Nanobody substitutions against UPF0122 protein IAD46_01350 and their predicted effects

The target is UPF0122 protein IAD46_01350, from the Terrabacteria group; the sequence shown may be one domain of it. The starting binder is a nanobody, and residues are numbered sequentially along each chain as shown. Structures and outcomes alike are computed, not measured: each complex is modelled and judged at its binding interface.

Target sequence: MTIEKRAELIDCYDAYRSLLTPKQQIYFEAYYFDDWSITEIALNHAVSRNAVFDQIKRVSAILEEYEEKLAFIAKRKKIEELDIPQSIKEKILEIIKE

Starting binder sequence: QVQLVESGGGLVQAGDSLRVSCAGSGFSSSFKLMGWFRQAPGKEREFVASIRLSGLELYADSVRGRFTISRDNAESMMYLQMNSLKPEDTAVYYCAASSSSRSSSRKASNYAYWGQGTQVTVSS

Modelled complex:
Amino acid sequence: MTIEKRAELIDCYDAYRSLLTPKQQIYFEAYYFDDWSITEIALNHAVSRNAVFDQIKRVSAILEEYEEKLAFIAKRKKIEELDIPQSIKEKILEIIKE
Amino acid sequence: QVQLVESGGGLVQAGDSLRVSCAGSGFSSSFKLMGWFRQAPGKEREFVASIRLSGLELYADSVRGRFTISRDNAESMMYLQMNSLKPEDTAVYYCAASSSSRSSSRKASNYAYWGQGTQVTVSS
């Protein structure tokens, strides 16, 4: 996974985390934020390493699907690129963030 | 303005239990990451335990199995239950919090808010 792809996935997580189950949030956060290995996550949850790997892949695919359908991150980027005052950008982003 | 206040520290004997608490105020929503750090005399501040809003808990190896972190989001409280205490656990215990989930919970630099600390002393 490239540095750019990882950052994009993390942006999607921040935008869509409330749409994930608590277990999905825990797996993502353990793997991507706290640098747990697949083995550590598997031991902590008493499941196989394959089950952990499949769940992390599924969460990543779900997040990508949400962005494909909702495009919140892409729209945020377009707003940031507008030639308008930063204070106005911030107001627009505040409205759509909620 | 955000404030974190620890309480519950004290002097105990090795093998005893102690519960320290962290009360948060001045923040309108639950912190995404909360944690406990400790600093013994002459040593650097070290990670003890963390809990994320998702419920993900992490413990330093030296306390795993003896300490339990928990949080009560409705009351803006975080707790650390410390069992089977050892003289090596003697330190000032700091609670810390972040409104961001993006970073490792083990690194003190990733926490924006800090309490003033509570002393825990474990005698042999």

Q: The incumbent, meaning the best design so far, is the starting binder. Does G55I/L58S, in CDR2, reduce its predicted affinity for the target?

A: Yes, it is predicted to reduce it, by a large margin. In the incumbent, L58 packs against the target's D34 and W36, while G55 only grazes the target's I26. The mutant gives no dependable docked arrangement. Serine is smaller than leucine and probably covers less of W36, but G55I adds bulk nearby, so the blame can't be divided. The incumbent stays.

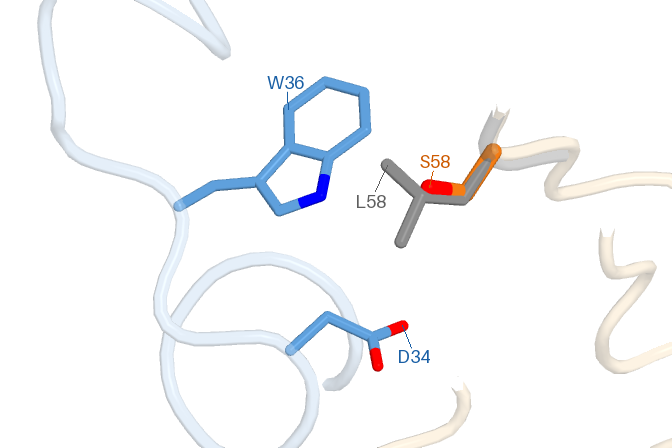
Close-up of L58S near the target's D34 and W36, laid onto the earlier design's pose, with the old side chain gray, the new one orange and the target's residues blue. In every panel, a dashed line is a polar contact in that particular model; the discussion ignores those that don't recur across predictions.

Q: Is S101P/S104N, in CDR3, an upgrade over the incumbent for predicted binding?

A: Yes, it's a predicted upgrade, and a plain one. S101 packs on the target's F33, and P101 still does. S104 contributes a backbone-to-backbone hydrogen bond with F33; in the mutant, N104 is seen hydrogen-bonding to the target's D35. Asparagine's longer polar side chain may suit that acidic neighbour, though the two substitutions aren't separated. Both are carried forward.

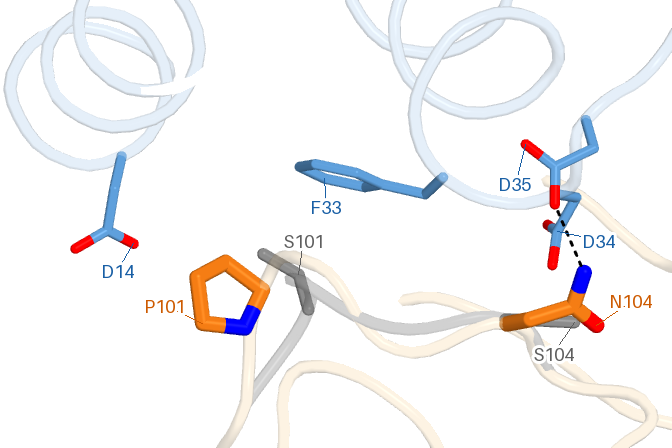
Close-up of S101P and S104N with the target's D14, F33, D34 and D35.

Q: If L53P/S54P were made in CDR2, would predicted binding to the target suffer?

A: Yes, binding would be expected to suffer badly. L53 has only a faint contact with the target's R17, but S54 packs on Q25 and hydrogen-bonds to E29, both on the target. With two prolines the model no longer settles on a binding pose. Proline's side chain has no polar group to replace serine's, which may be part of the cause. The incumbent is unchanged.

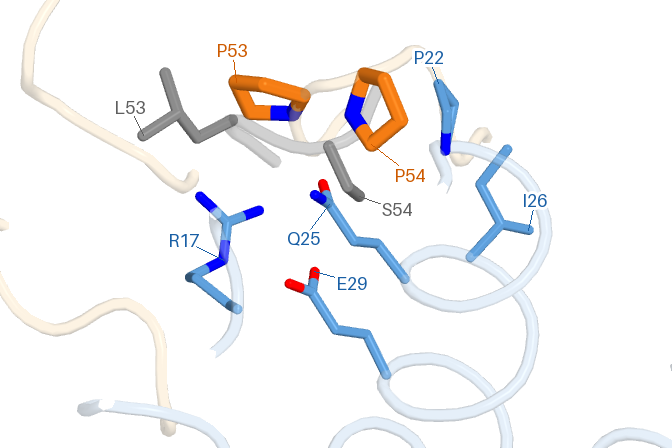
Close-up of L53P and S54P with the target's R17, P22, Q25, I26 and E29.

Q: Characterise the predicted binding outcome of S54G.

A: Impaired binding, by a large predicted margin. This mutant isolates position 54. S54 packs on the target's Q25 and hydrogen-bonds to its E29; G54 makes only slight contact with Q25 and I26. Glycine has no side chain to offer E29, so the lost polar contact is a likely reason. The substitution is dropped.

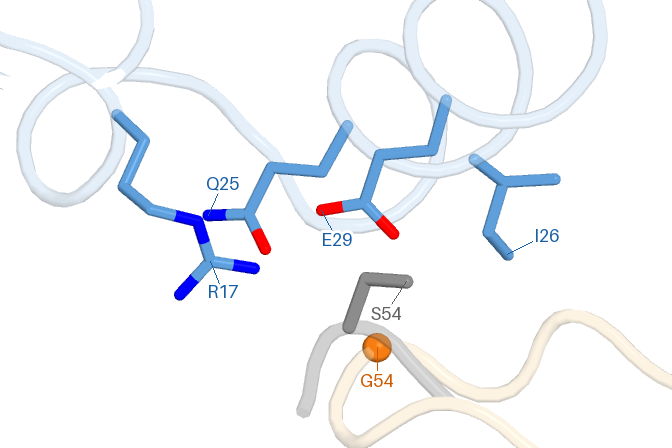
Close-up of S54G with the target's R17, Q25, I26 and E29.

Q: Does S54D/S105R, one substitution in CDR2 and one in CDR3, reduce the binder's predicted affinity for the target?

A: Yes, it is predicted to reduce it greatly. S54 has the contacts with Q25 and E29 already described, and S105 hydrogen-bonds to the target's D34, partly through its own backbone. None of this survives in a trustworthy pose. Both replacements are larger and charged where a small, neutral side chain sat, which may be the difficulty. The mutant doesn't show how much each contributes, and the incumbent remains.

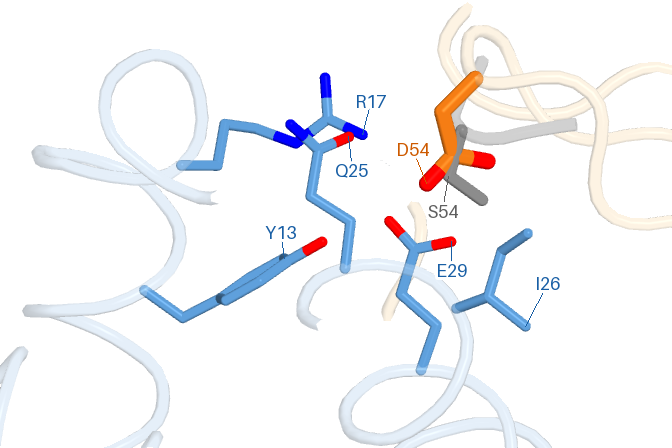
Close-up of S54D with the target's Y13, R17, Q25, I26 and E29, laid onto the earlier design's pose.

Q: Is R106L, in CDR3, an upgrade over the incumbent for predicted binding?

A: No, it's a large predicted downgrade. The side chain of R106 hydrogen-bonds to the backbone of the target's D34. Leucine is nonpolar and can't form that bond, a plausible reason why the modelled complex loses its definite arrangement. R106 is kept.

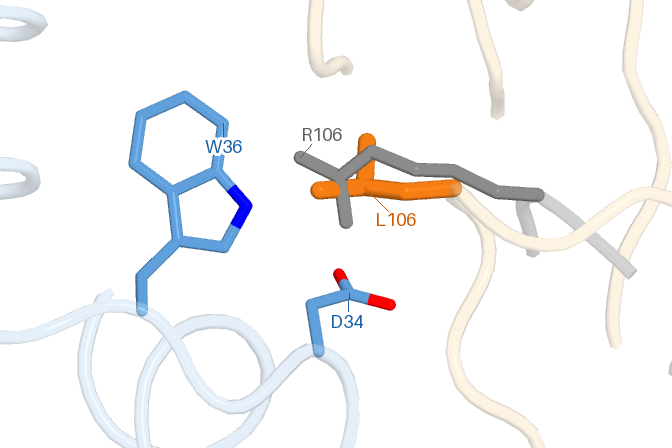
Close-up of R106L with the target's D34 and W36.

Q: If R52H were made in CDR2, would predicted binding to the target suffer?

A: Yes, binding would be expected to suffer severely. R52 forms a salt bridge with the target's D34 and packs on its E29 and F33. Histidine is smaller and usually carries little positive charge at neutral pH, so it probably can't replace that bridge. No reliable pose emerges, and R52 stays.

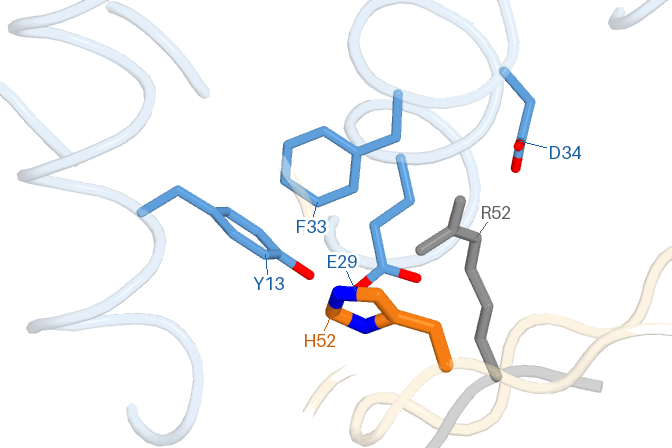
Close-up of R52H with the target's Y13, E29, F33 and D34.

Q: Characterise the predicted binding outcome of R52T.

A: Impaired binding, again with a large predicted loss. The same contacts with D34, E29 and F33 are at stake. Threonine is polar but short and uncharged, so it can't form a salt bridge with D34. The model again fails to place the binder with confidence, and the incumbent holds.

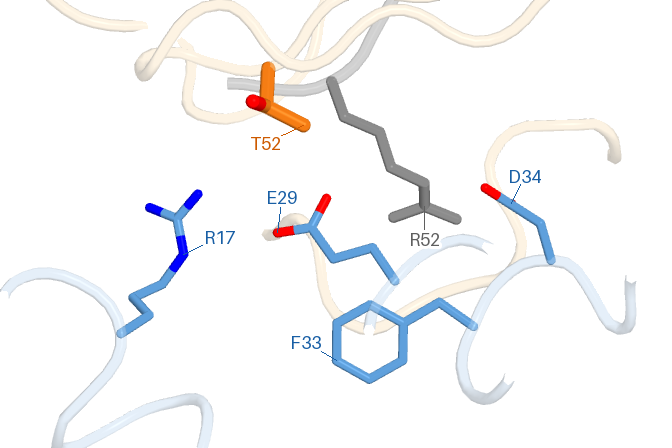
Close-up of R52T with the target's R17, E29, F33 and D34.

Q: Does S103G, in CDR3, reduce the binder's predicted affinity for the target?

A: No, it is predicted to raise it, plainly. Residue 103 itself explains little: serine and glycine alike only skim the target's F33 and D34. The visible change is nearby, where the binder's P101 now also packs on the target's Y13. Glycine, being the smallest residue, may let the loop settle more closely, but that is only an inference. S103G is carried forward.

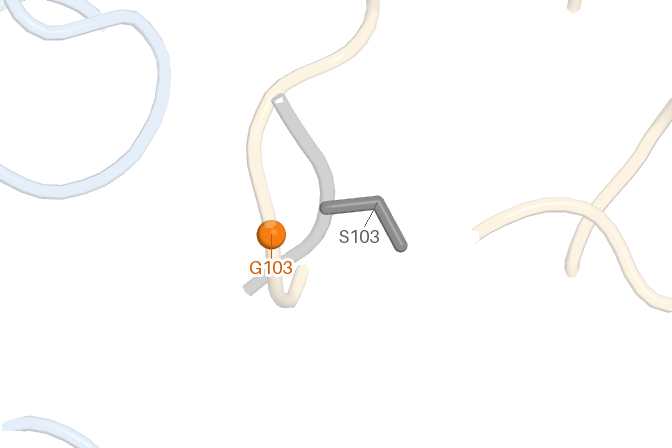
Close-up of S103G, with no target residue close enough to be drawn.

Q: Is N110T, in CDR3, an upgrade over the incumbent for predicted binding?

A: No, it's a sideways move in the prediction. Neither N110 nor T110 has a steady contact with the target, which fits the lack of effect. The model does bring the binder's K32 near the target's R17, two positive charges together, but with no clear cost. The incumbent stays without this substitution.

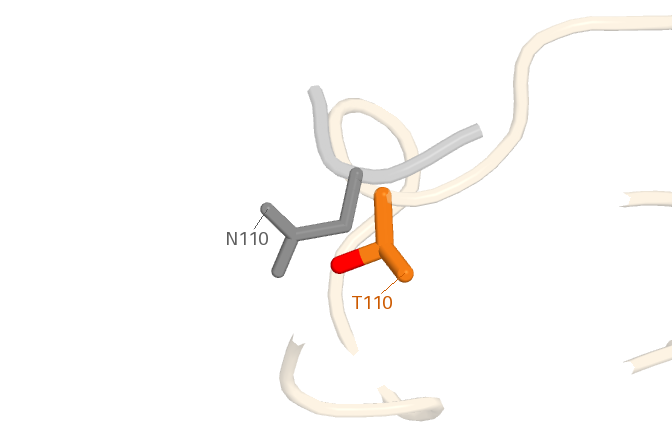
Close-up of N110T, with no target residue close enough to be drawn.

Q: If K32N/S54R/S105E were made, spanning all three CDRs, would predicted binding to the target suffer?

A: Yes, binding would be expected to suffer heavily. K32 packs on the target's R17, S54 contacts Q25 and E29, and S105 hydrogen-bonds to D34. The mutant has no well-defined pose. S54R and S105E put large, charged side chains in place of small, neutral ones, a likely strain, but the three effects can't be told apart. None is kept.

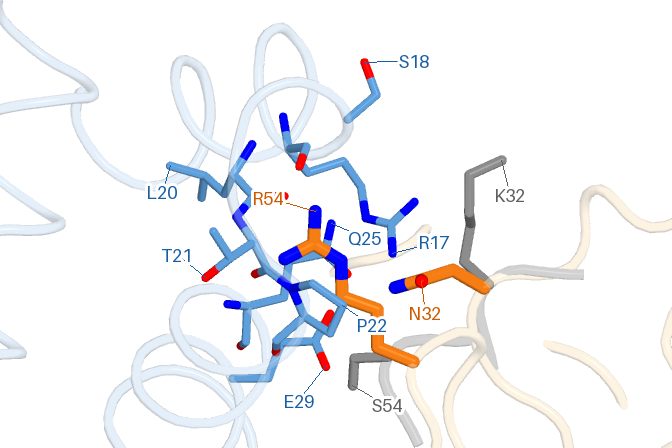
Close-up of K32N and S54R with the target's R17, S18, L20, T21, P22, Q25 and E29, laid onto the earlier design's pose.

Q: Characterise the predicted binding outcome of R52Y/P101R/R106F, which changes CDR2 once and CDR3 twice.

A: Impaired binding, with a large predicted loss. R52 bridges to the target's D34, P101 packs on Y13 and F33, and R106 hydrogen-bonds to D34's backbone. Tyrosine and phenylalanine are aromatic but lack arginine's positive charge, which may matter beside an aspartate. The role of P101R stays hidden, since the other two positions have already proved sensitive. The incumbent stands.

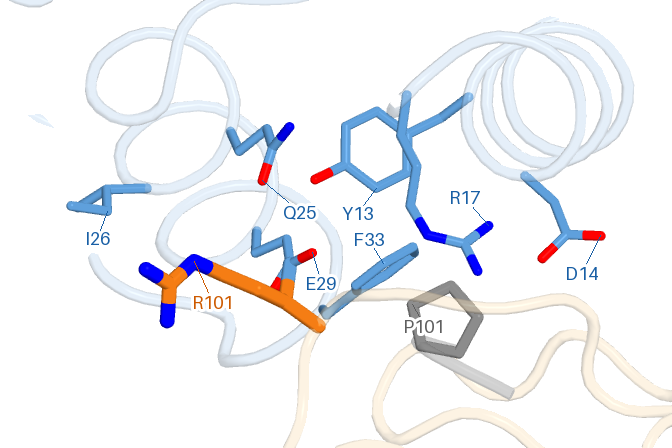
Close-up of P101R with the target's Y13, D14, R17, Q25, I26, E29 and F33.

Q: Does R52H/L56Y, both in CDR2, reduce the binder's predicted affinity for the target?

A: Yes, it is predicted to reduce it greatly. L56 packs on the target's I26, E29, A30 and W36, a largely greasy patch, and R52 has its bridge to D34. The pose is lost. R52H alone already had this result, so the mutant says little about whether tyrosine could serve at 56. Both residues revert.

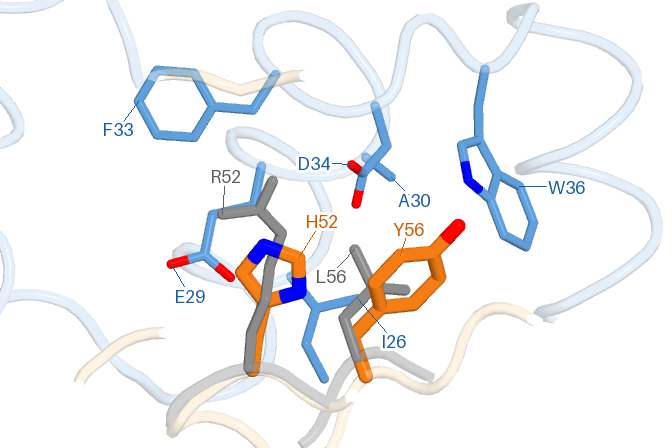
Close-up of R52H and L56Y with the target's I26, E29, A30, F33, D34 and W36, laid onto the earlier design's pose.

Q: Is F31I/L53D, in CDR1 and CDR2, an upgrade over the incumbent for predicted binding?

A: No, it's a predicted sideways move. Residue 31 has no steady contact with the target before or after. D53 gains a salt bridge with the target's R17, but it also lies near the negative E29, and the binder's K32 comes close to R17. Attraction and repulsion may roughly cancel. Neither substitution is carried forward.

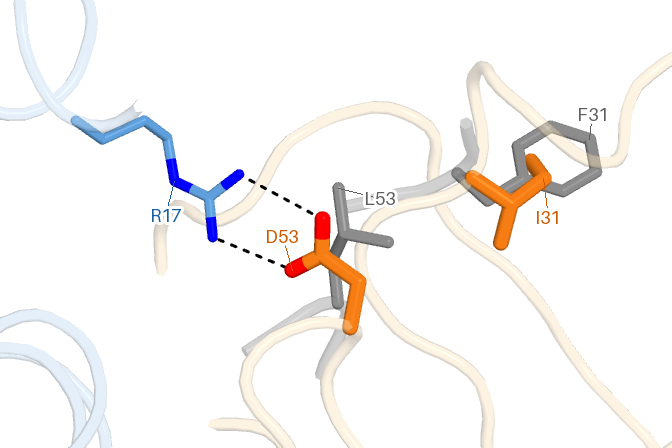
Close-up of F31I and L53D with the target's R17.

Q: If R52D/S54R were made in CDR2, would predicted binding to the target suffer?

A: Yes, binding would be expected to suffer severely. R52 bridges to the target's D34, and S54 hydrogen-bonds to E29. D52 would set a negative charge where a positive one faced D34, so repulsion is a reasonable suspect, though S54R may add its own harm. No convincing pose remains, and the incumbent is retained.

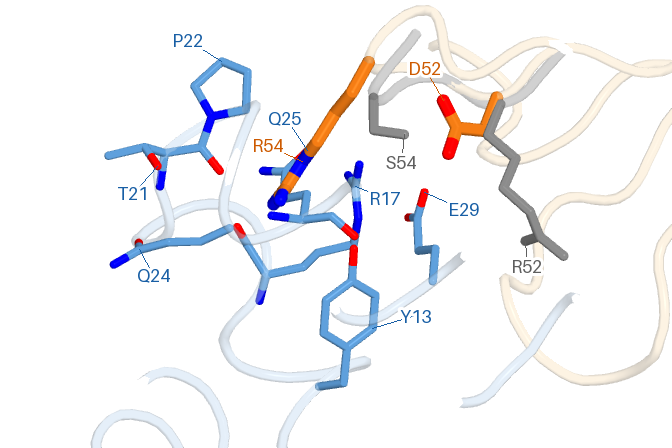
Close-up of R52D and S54R with the target's Y13, R17, T21, P22, Q24, Q25 and E29, laid onto the earlier design's pose.

Q: Characterise the predicted binding outcome of L53D/E57I/L58N, all in CDR2.

A: Improved binding, plainly so in the prediction. N58 keeps L58's packing on the target's D34 and W36 and adds hydrogen bonds to both, as a polar side chain can. D53 gains the bridge to R17, again near E29, while residue 57 still just brushes W36. The model no longer shows the R106 bond to D34's backbone, or the backbone bond between N104 and F33, which comes and goes between models. The three substitutions aren't separated, though L53D gave no gain when paired with F31I. All three are carried forward.

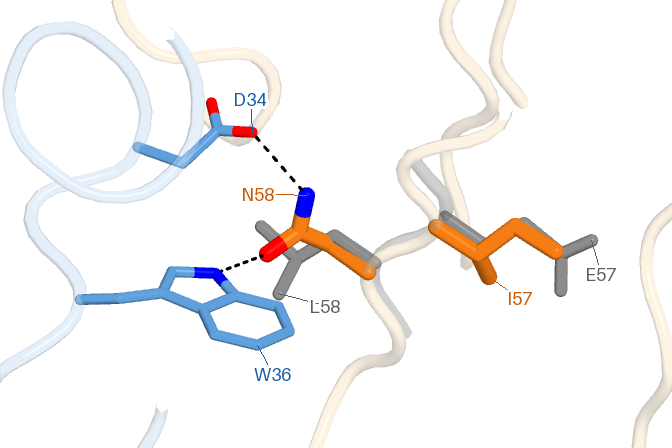
Close-up of E57I and L58N with the target's D34 and W36.

This last mutant is the best design overall, predicted to be far better than the starting binder. It carries L53D, E57I, L58N, S101P, S103G and S104N.

Final binder sequence: QVQLVESGGGLVQAGDSLRVSCAGSGFSSSFKLMGWFRQAPGKEREFVASIRDSGLINYADSVRGRFTISRDNAESMMYLQMNSLKPEDTAVYYCAASSSPRGNSRKASNYAYWGQGTQVTVSS

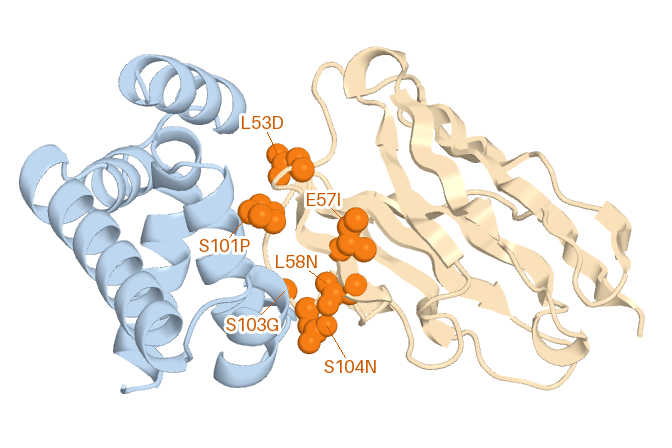
The whole final complex, target pale blue and binder pale orange, with the side chains that differ from the start as orange spheres.

What does this target want from a binder? The predictions favor positive charge facing its acidic residues. R52 is the clearest case: histidine and threonine each fail alone, and tyrosine and aspartate fail in company. R102, never varied, bridges to the target's D11 and D14 in both the first and final designs, so keeping it is prudent. R106 should also stay, since leucine fails there, although its bond to D34 is absent from the final model and its role is therefore less certain.

Position 54 favors a small, polar serine beside E29. Glycine fails alone, and proline, aspartate and arginine fail in combinations. S105 probably deserves the same caution, but it was changed only alongside S54. L56 supplies greasy contact around I26, A30 and W36; its one replacement came with R52H, so alternatives remain open.

At 58, the predictions favor a side chain that can both cover W36 and hydrogen-bond, as asparagine does; serine appears in a failed pair. In CDR3, proline at 101, glycine at 103 and asparagine at 104 are favored, with the credit for 101 and 104 shared. Aspartate at 53 is tolerated, its pull on R17 perhaps offset by E29. Above all, avoid removing the positive charge at 52 or replacing the serine at 54.